# Reshaping a nanobody against an acyl carrier protein

The nanobody covered a patch near the C-terminus of an acyl carrier protein from Streptosporangiales, where helices and loops presented a mix of charged and hydrophobic side chains. All structures and binding effects described here came from computational prediction, not from laboratory measurement.

Target sequence, possibly one domain of the protein: MAEPRLTYEELAEIVARCTGVTVEPAALEPPTVRFEELDVDSLGVLSIVAELERRHRLVLGPDAEDTTTPRELLNLVNDLAANGE

Starting nanobody: QVQLVETGGGLVQAGGSLRLSCAASGNIRVIIRMGWYRQAPGKQRELVAAINLSGSTKYADSVQGRFTISRDNAKNAVYLQMNSLTPEDTAVYFCNARRAGLVDEGGLVDYWGQGTQVTVSS

Predicted structure:
């Protein structure tokens, strides 16, 4: 069974859960918006990555904490899920 | 599976330059880090330079300022420009690619090229 794609709604939920920062899903969509502009620092990104790894059964590794935008991270997760089919 | 092909090694005089190239093929969409390692005779393999998906770079102290790593995402290639070479840079240079993965498919996997010899003579 194919797993659902990561959506910006799910990502916003994970950001709030992992960092305490409430963001609208639409605020995550622009390709130029960086995590730091949303008050999410590198430790916050690491927490988000760890949660994505648990939920989607992925291993992204420590280099994924260097992702700078929510769109980049969402695309990485969805590309990986598609390649795993 | 990811295949890595290195080119550009060879013999060069001290003070000279070489440019190494490595092209990745196969299942490459989620390569999160590429880099170059080297191994001199009788020594352990060491990191020379790495570049992640966002373009952030890391260098060994011994090559900082002399070597430059770059990548071309359209060609799925990574390059190492090596300037001001010294005999201490003589080694086999290996291309590395780190691929993210699903837990059920082995997780995080490093792929390695066969290596290319760089020899710097005085």
């Amino acid at each position: 069974m194919a797993e659902p794609r990561l959506t910006y709604e799910e990502l916003a939920e994970i950001v709030a859960r992992c960092t305490g920062v409430t963001v609208e899903p639409a605020a995550l969509e622009p390709p130029t918006v960086r995590f730091e502009e949303l008050d999410v620092d590198s430790l916050g990104v690491l927490s988000i990555v760890a949660e994505l790894e648990r939920r989607h059964r992925l291993v992204l590794g420590p280099d994924a904490e260097d992702t700078t935008t929510p769109r980049e991270l969402l695309n990485l997760v969805n590309d990986l899920a598609a390649n795993g089919e | 599976q990811v295949q890595l092909v290195e080119t550009g090694g060879g013999l060069v005089q001290a003070g000279g330059s070489l440019r190494l190239s490595c092209a990745a093929s196969g299942n490459i969409r989620v390569i999160i880090r590429m880099g170059w390692y080297r191994q001199a005779p009788g020594k352990q393999r060491e990191l020379v330079a790495a570049i992640n998906l966002s373009g952030s770079t890391k260098y060994a102290d011994s090559v900082q300022g002399r070597f430059t790593i770059s990548r071309d995402n359209a060609k799925n290639a990574v390059y190492l420009q090596m300037n001001s070479l010294t005999p201490e840079d003589t080694a086999v240079y290996f291309c590395n690619a780190r691929r993210a993965g699903l837990v059920d498919e082995g997780g995080l996997v490093d792929y390695w090229g066969q290596g290319t010899q760089v020899t710097v003579s005085s």

Both chains were numbered sequentially, without an antibody numbering scheme. The binder's CDR1 loop lay against target D63, L76, D79, L80 and N83, and CDR2 reached D66. CDR3 followed the target loop from R57 to L60, pairing with it through backbone hydrogen bonds. Each candidate was built on the running best and compared with it.

## V30G+L53R+E105D

Binder V30 in CDR1 rested on target L76, D79 and L80. L53 in CDR2 had no lasting contact, and E105 in CDR3 touched target G84.

Computed binding went up, and this candidate became the running best. R53 lay against L76 and formed a salt bridge with D79, while G30 only grazed the target and D105 made no consistent contact. Binder A100 gained contact with L80, although R98 lost its salt bridge to D63. Arginine plausibly suited a spot with a leucine beside an acid, but the swaps were not tested separately.

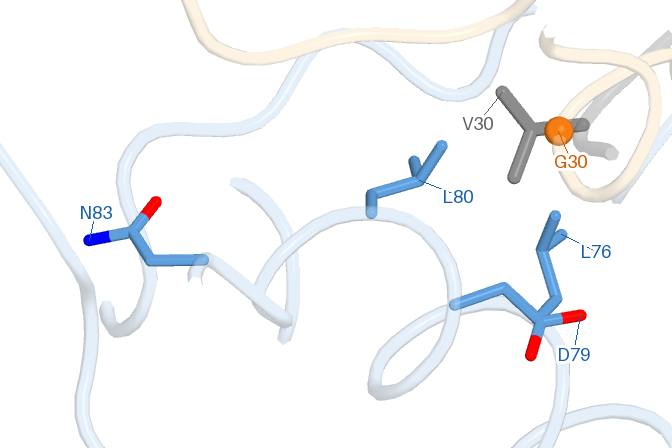
V30G near target L76, D79, L80 and N83, with the old side chain gray, the new one orange and target residues blue. In every panel, a dashed line is a polar contact in that particular model; the text goes by what most predictions agree on, which may be fewer bonds.

## R33D+A100F+L102K

Binder R33 in CDR1 touched target D63. In CDR3, A100 sat against L60 and L80, and L102 against L58.

Predicted affinity decreased sharply, and the nanobody could not be placed reliably. Possible causes were an acid facing D63, a ring crowding two leucines, and a charge replacing a hydrophobic contact.

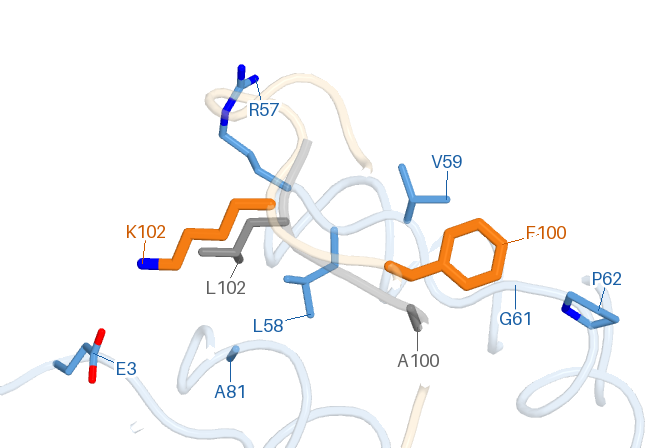
A100F and L102K, with target residues including R57, L58, V59 and G61.

## I32W+V103A

Binder I32 in CDR1 contacted target D63 and A64. V103 in CDR3 lay along R57 and L58, sharing a backbone hydrogen bond with R57.

The pair was predicted to impair binding severely, and no dependable complex emerged. Tryptophan may have been too large, while alanine offered less surface to L58.

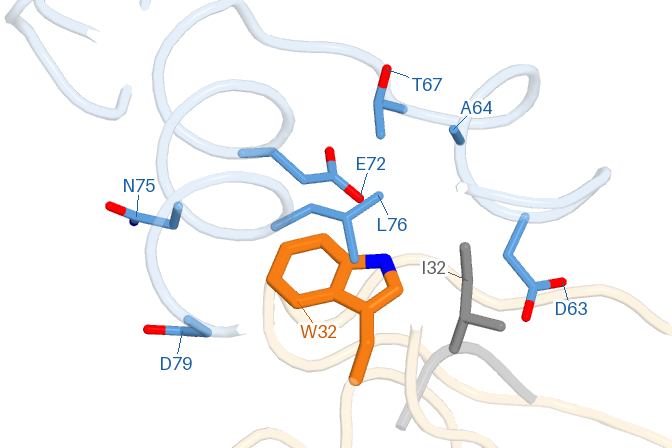
I32W among target residues including D63, A64 and L76.

## G30L+S56R+G101I

Binder G30 skimmed target L76 and L80, and S56 in CDR2 skimmed D66. G101 in CDR3 made a backbone hydrogen bond with V59.

Computed binding fell a long way, leaving the binder's position uncertain. Glycine can adopt backbone shapes that branched isoleucine cannot, so G101I may have disrupted the pairing, though the other swaps could have contributed.

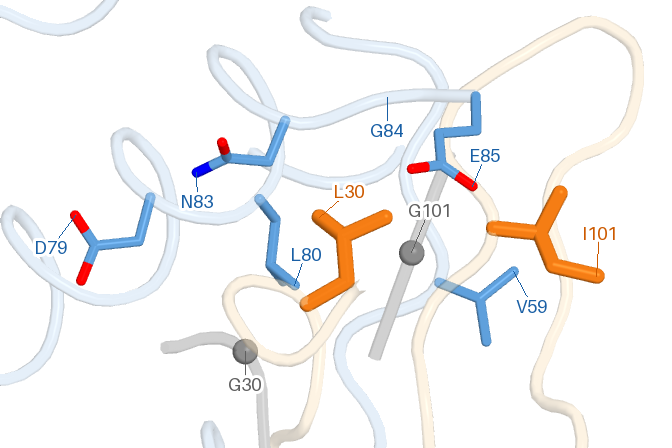
G30L and G101I, with target residues including V59, D79 and L80.

## G30W+R99W

Binder G30 and the CDR3 residue R99 both made only glancing contact with target L80, and G30 also brushed L76.

These swaps were predicted to diminish binding greatly. No trustworthy arrangement was found, perhaps because two large rings could not fit beside the same helix.

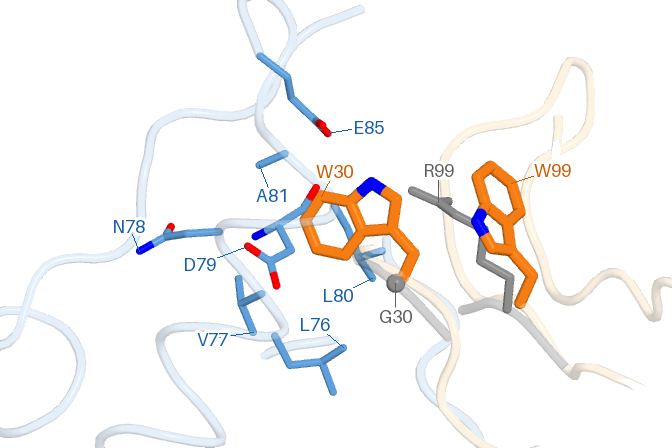
G30W and R99W laid onto the earlier design's pose, near target L76, D79 and L80.

## R29N+R33K

In CDR1, binder R29 leaned on target D79 and formed a salt bridge with it, while R33 rested against D63.

Predicted affinity dropped steeply. N29 still touched D79 but could not pair charges with it. K33 gained a salt bridge to D63, yet binder I32 and N52 stopped nestling against that residue, and I32 also left A64. The new bridge apparently did not repay these losses.

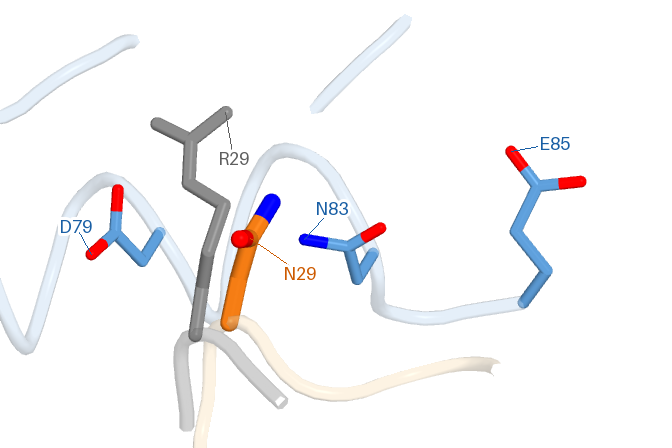
R29N beside target D79, N83 and E85.

## N52H+S56G+R99E

Binder N52 in CDR2 hydrogen-bonded to target D63 and D66. S56 lightly touched D66, as R99 did L80.

Computed binding went down heavily, with no convincing placement. Histidine may not have reproduced asparagine's hydrogen bonds, and glutamate brought negative charge toward an acidic surface.

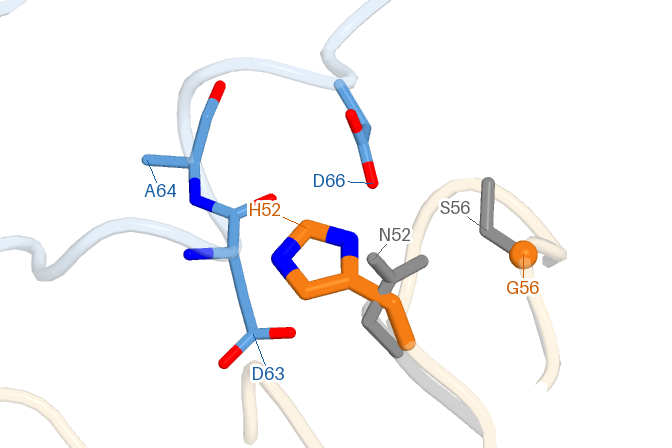
N52H and S56G laid onto the earlier design's pose, near target D63, A64 and D66.

## R29K+S54D+V103K

Binder R29 paired with target D79, S54 in CDR2 hydrogen-bonded to the backbone of D66, and V103 lay against R57 and L58.

A large decrease in predicted affinity followed, and the complex was too uncertain to yield contacts. R29K preserved the charge, but D54 could have repelled D66, and K103 could have repelled R57.

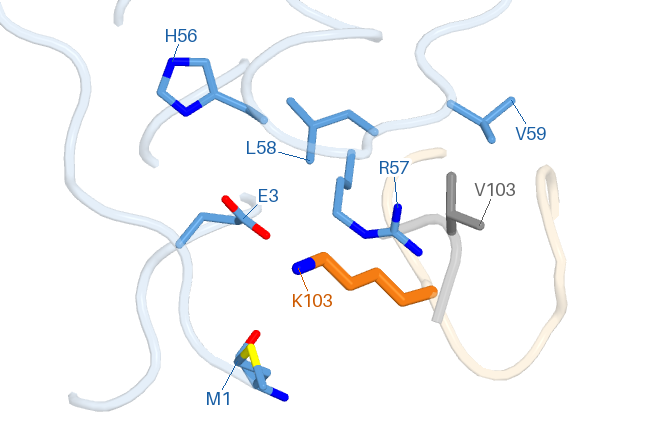
V103K laid onto the earlier design's pose, near target H56, R57, L58 and V59.

## D104S+L108I

In CDR3, binder D104 formed a salt bridge with target R57, and L108 rested on G61.

The candidate was predicted to impair binding. S104 made no lasting contact. I108 spread across V59, L60 and G61, but binder I32 lost D63 and A64. Removing the salt bridge was a likely cost, although the isoleucine could also have shifted the fit.

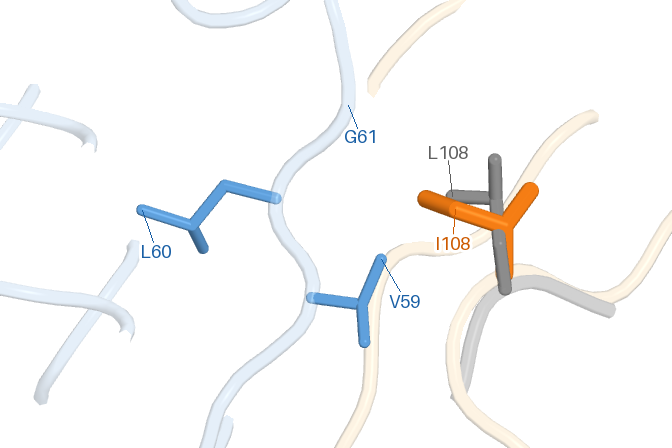
L108I against target V59, L60 and G61.

## R29S+L108I

Here the swaps replaced binder R29, the charged partner of target D79, and L108, the neighbor of G61.

Computed binding went far down. S29 touched D79 without a salt bridge, I108 contacted V59, and binder I32 again lost D63 and A64. The drop exceeded that of D104S+L108I, suggesting that R29 mattered more than D104.

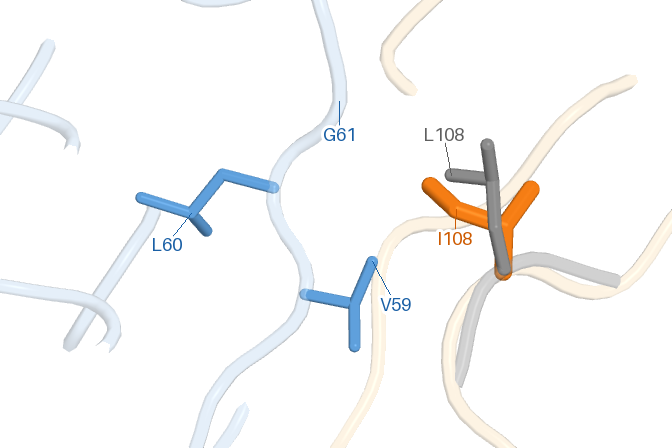
L108I alongside target V59, L60 and G61.

## R29I+L108M

This candidate put hydrophobic side chains in place of binder R29, at target D79, and L108, at G61.

Predicted affinity decreased greatly. Both new residues touched the same partners, but binder R53 moved its salt bridge from D79 to E72, A100 lost L80, and I32 lost A64. D79 thus had neither arginine to balance its charge, a plausible reason for the decline.

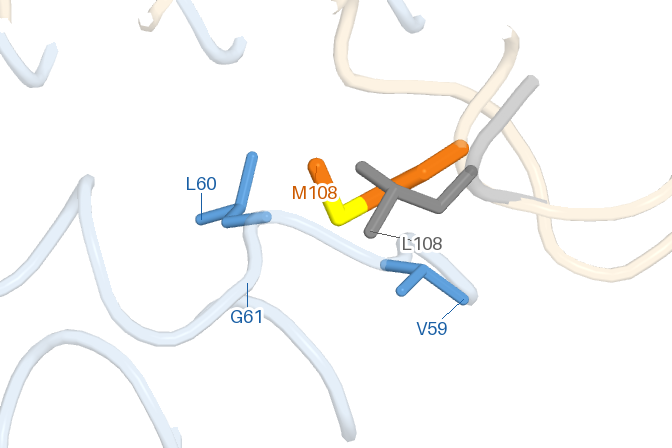
L108M near target V59, L60 and G61.

## R29D+L108W

Binder R29 offered positive charge to target D79, and L108 sat against the loop at G61.

The swaps were predicted to diminish binding drastically, and no reliable binding geometry remained. Aspartate would have set like charges together, while tryptophan may have crowded the loop.

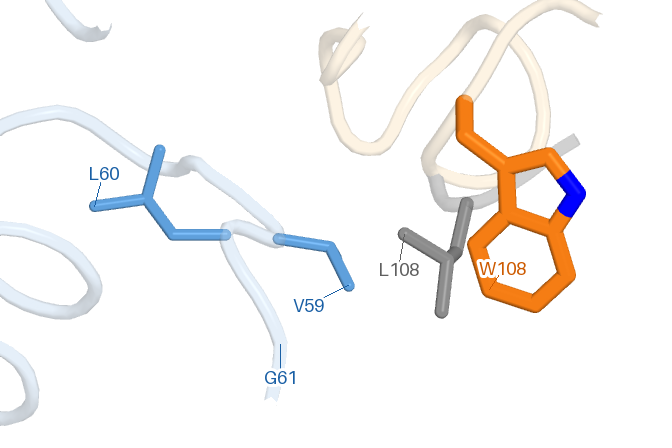
L108W next to target V59, L60 and G61.

## S54I+L108I

Binder S54 touched target D66 and hydrogen-bonded to its backbone, while L108 contacted G61.

Computed binding declined sharply. I54 met T67 and E72 instead, and I108 covered V59 through G61. Binder R53 gained a salt bridge with E72, but I32 and R33 both lost D63, and I32 lost A64. Isoleucine had no hydroxyl to offer D66, which may have let the binder slip.

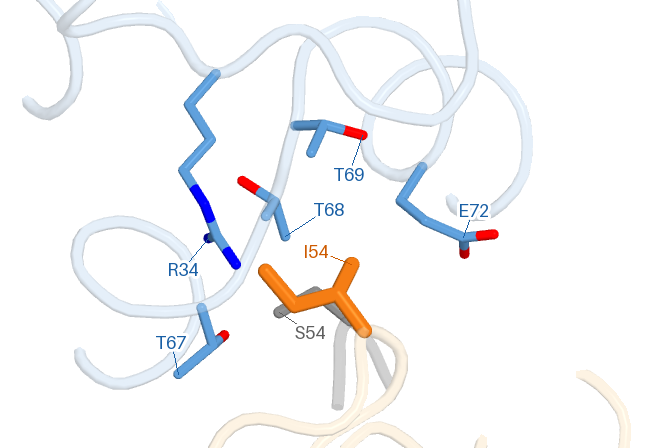
S54I with the old binder laid onto the new pose, near target residues including T67 and E72.

## S56R+R99K

Binder S56 just reached target D66, and R99 just reached L80.

Predicted affinity increased, making this candidate the running best. R56 lay against D66 and formed a salt bridge, while K99 only brushed N83. Binder R29 added a backbone hydrogen bond to N83, and S54 gained a hydrogen bond to E72. The new charge pair was the likeliest explanation, though neither swap was isolated. S56R had also appeared in G30L+S56R+G101I, whose poor result therefore probably came from the glycine replacements.

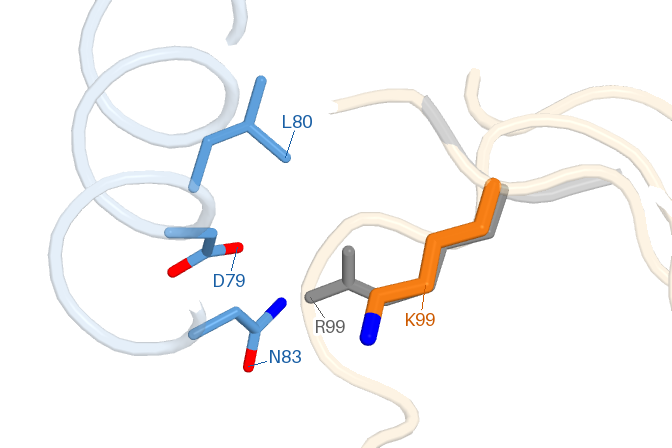
R99K near target D79, L80 and N83.

## A100S+L108F

Binder A100 nestled against target L60 and L80, and L108 now contacted both V59 and G61.

This pair was predicted to impair binding greatly, with no credible docking arrangement. Serine put a hydroxyl beside two leucines, and phenylalanine added rigid bulk. Either could have been responsible.

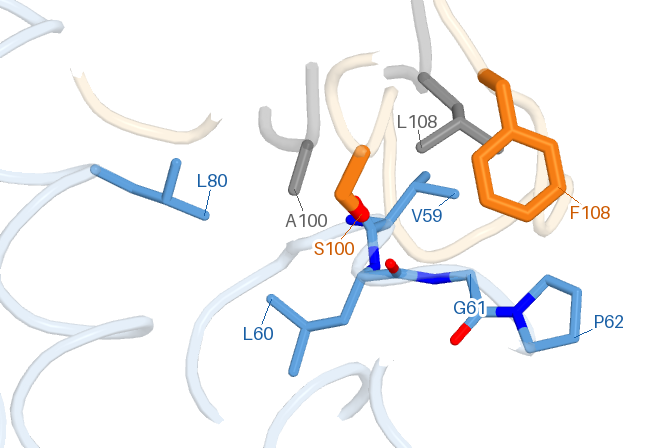
A100S and L108F laid onto the earlier design's pose, near target residues including V59, L60, G61 and L80.

## R33K+K99R+L102S

Binder R33 touched target D63, K99 grazed N83, and L102 rested on L58.

Computed binding went down by a wide margin. S102 only skimmed R57 and L58, R99 brushed L80 and N83, and binder R29 lost its hydrogen bond to N83. K33 again bridged to D63, while N52 lost its hold there. Lysine may have competed with N52, and serine probably left L58 poorly covered.

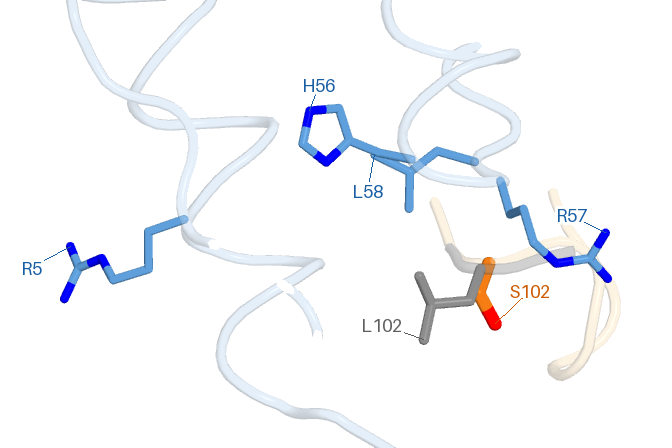
L102S near target R5, H56, R57 and L58.

## N52Y+G101A+G107S

Binder N52 hydrogen-bonded to target D63 and D66. In CDR3, G101 paired with the backbone of V59, and G107 passed close to that residue.

Predicted affinity fell dramatically, and the binder's placement became unreliable. Tyrosine may have overfilled the space by the aspartates, and replacing two glycines may have strained CDR3.

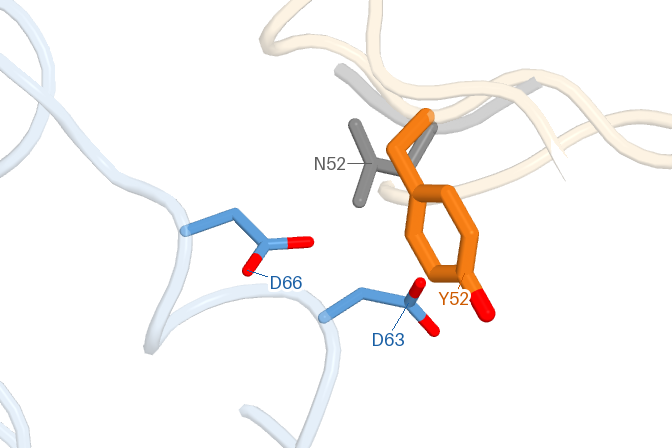
N52Y laid onto the earlier design's pose, beside target D63 and D66.

## The resulting nanobody

The best design overall carried V30G+L53R+S56R+R99K+E105D. Its computed binding was far better than the starting nanobody's, although the predicted interface was only moderately confident.

Final sequence: QVQLVETGGGLVQAGGSLRLSCAASGNIRGIIRMGWYRQAPGKQRELVAAINRSGRTKYADSVQGRFTISRDNAKNAVYLQMNSLTPEDTAVYFCNARKAGLVDDGGLVDYWGQGTQVTVSS

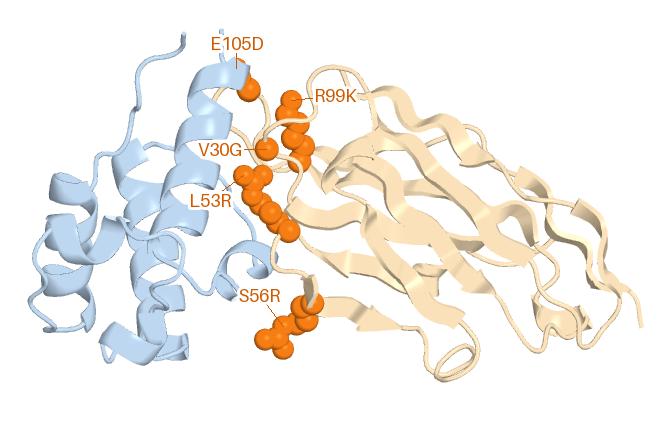
The final complex, with the target pale blue, the binder pale orange and side chains that differ from the start as orange spheres.

## What the predictions favored

Swaps always came in groups, so these preferences were inferences. On the acidic part of the target, the predictions favored binder arginines: R29 and R53 at D79, R56 at D66, and R33 against D63. Between them, small polar N52 and S54 supplied hydrogen bonds to D63, D66 and E72.

Along the target loop, they favored backbone pairing through binder G101 and V103, with acidic D104 facing R57. Modest hydrophobic side chains completed the fit: binder A100 at L60 and L80, L102 and V103 at L58, L108 at V59 and G61, and I32 at L76.

The predictions argued against adding aromatic rings, placing acids opposite target aspartates, giving up R29, enlarging G30 or G101, and making the hydrophobic contacts polar. They favored instead keeping that close fit while extending positive side chains from CDR2 to acids within reach.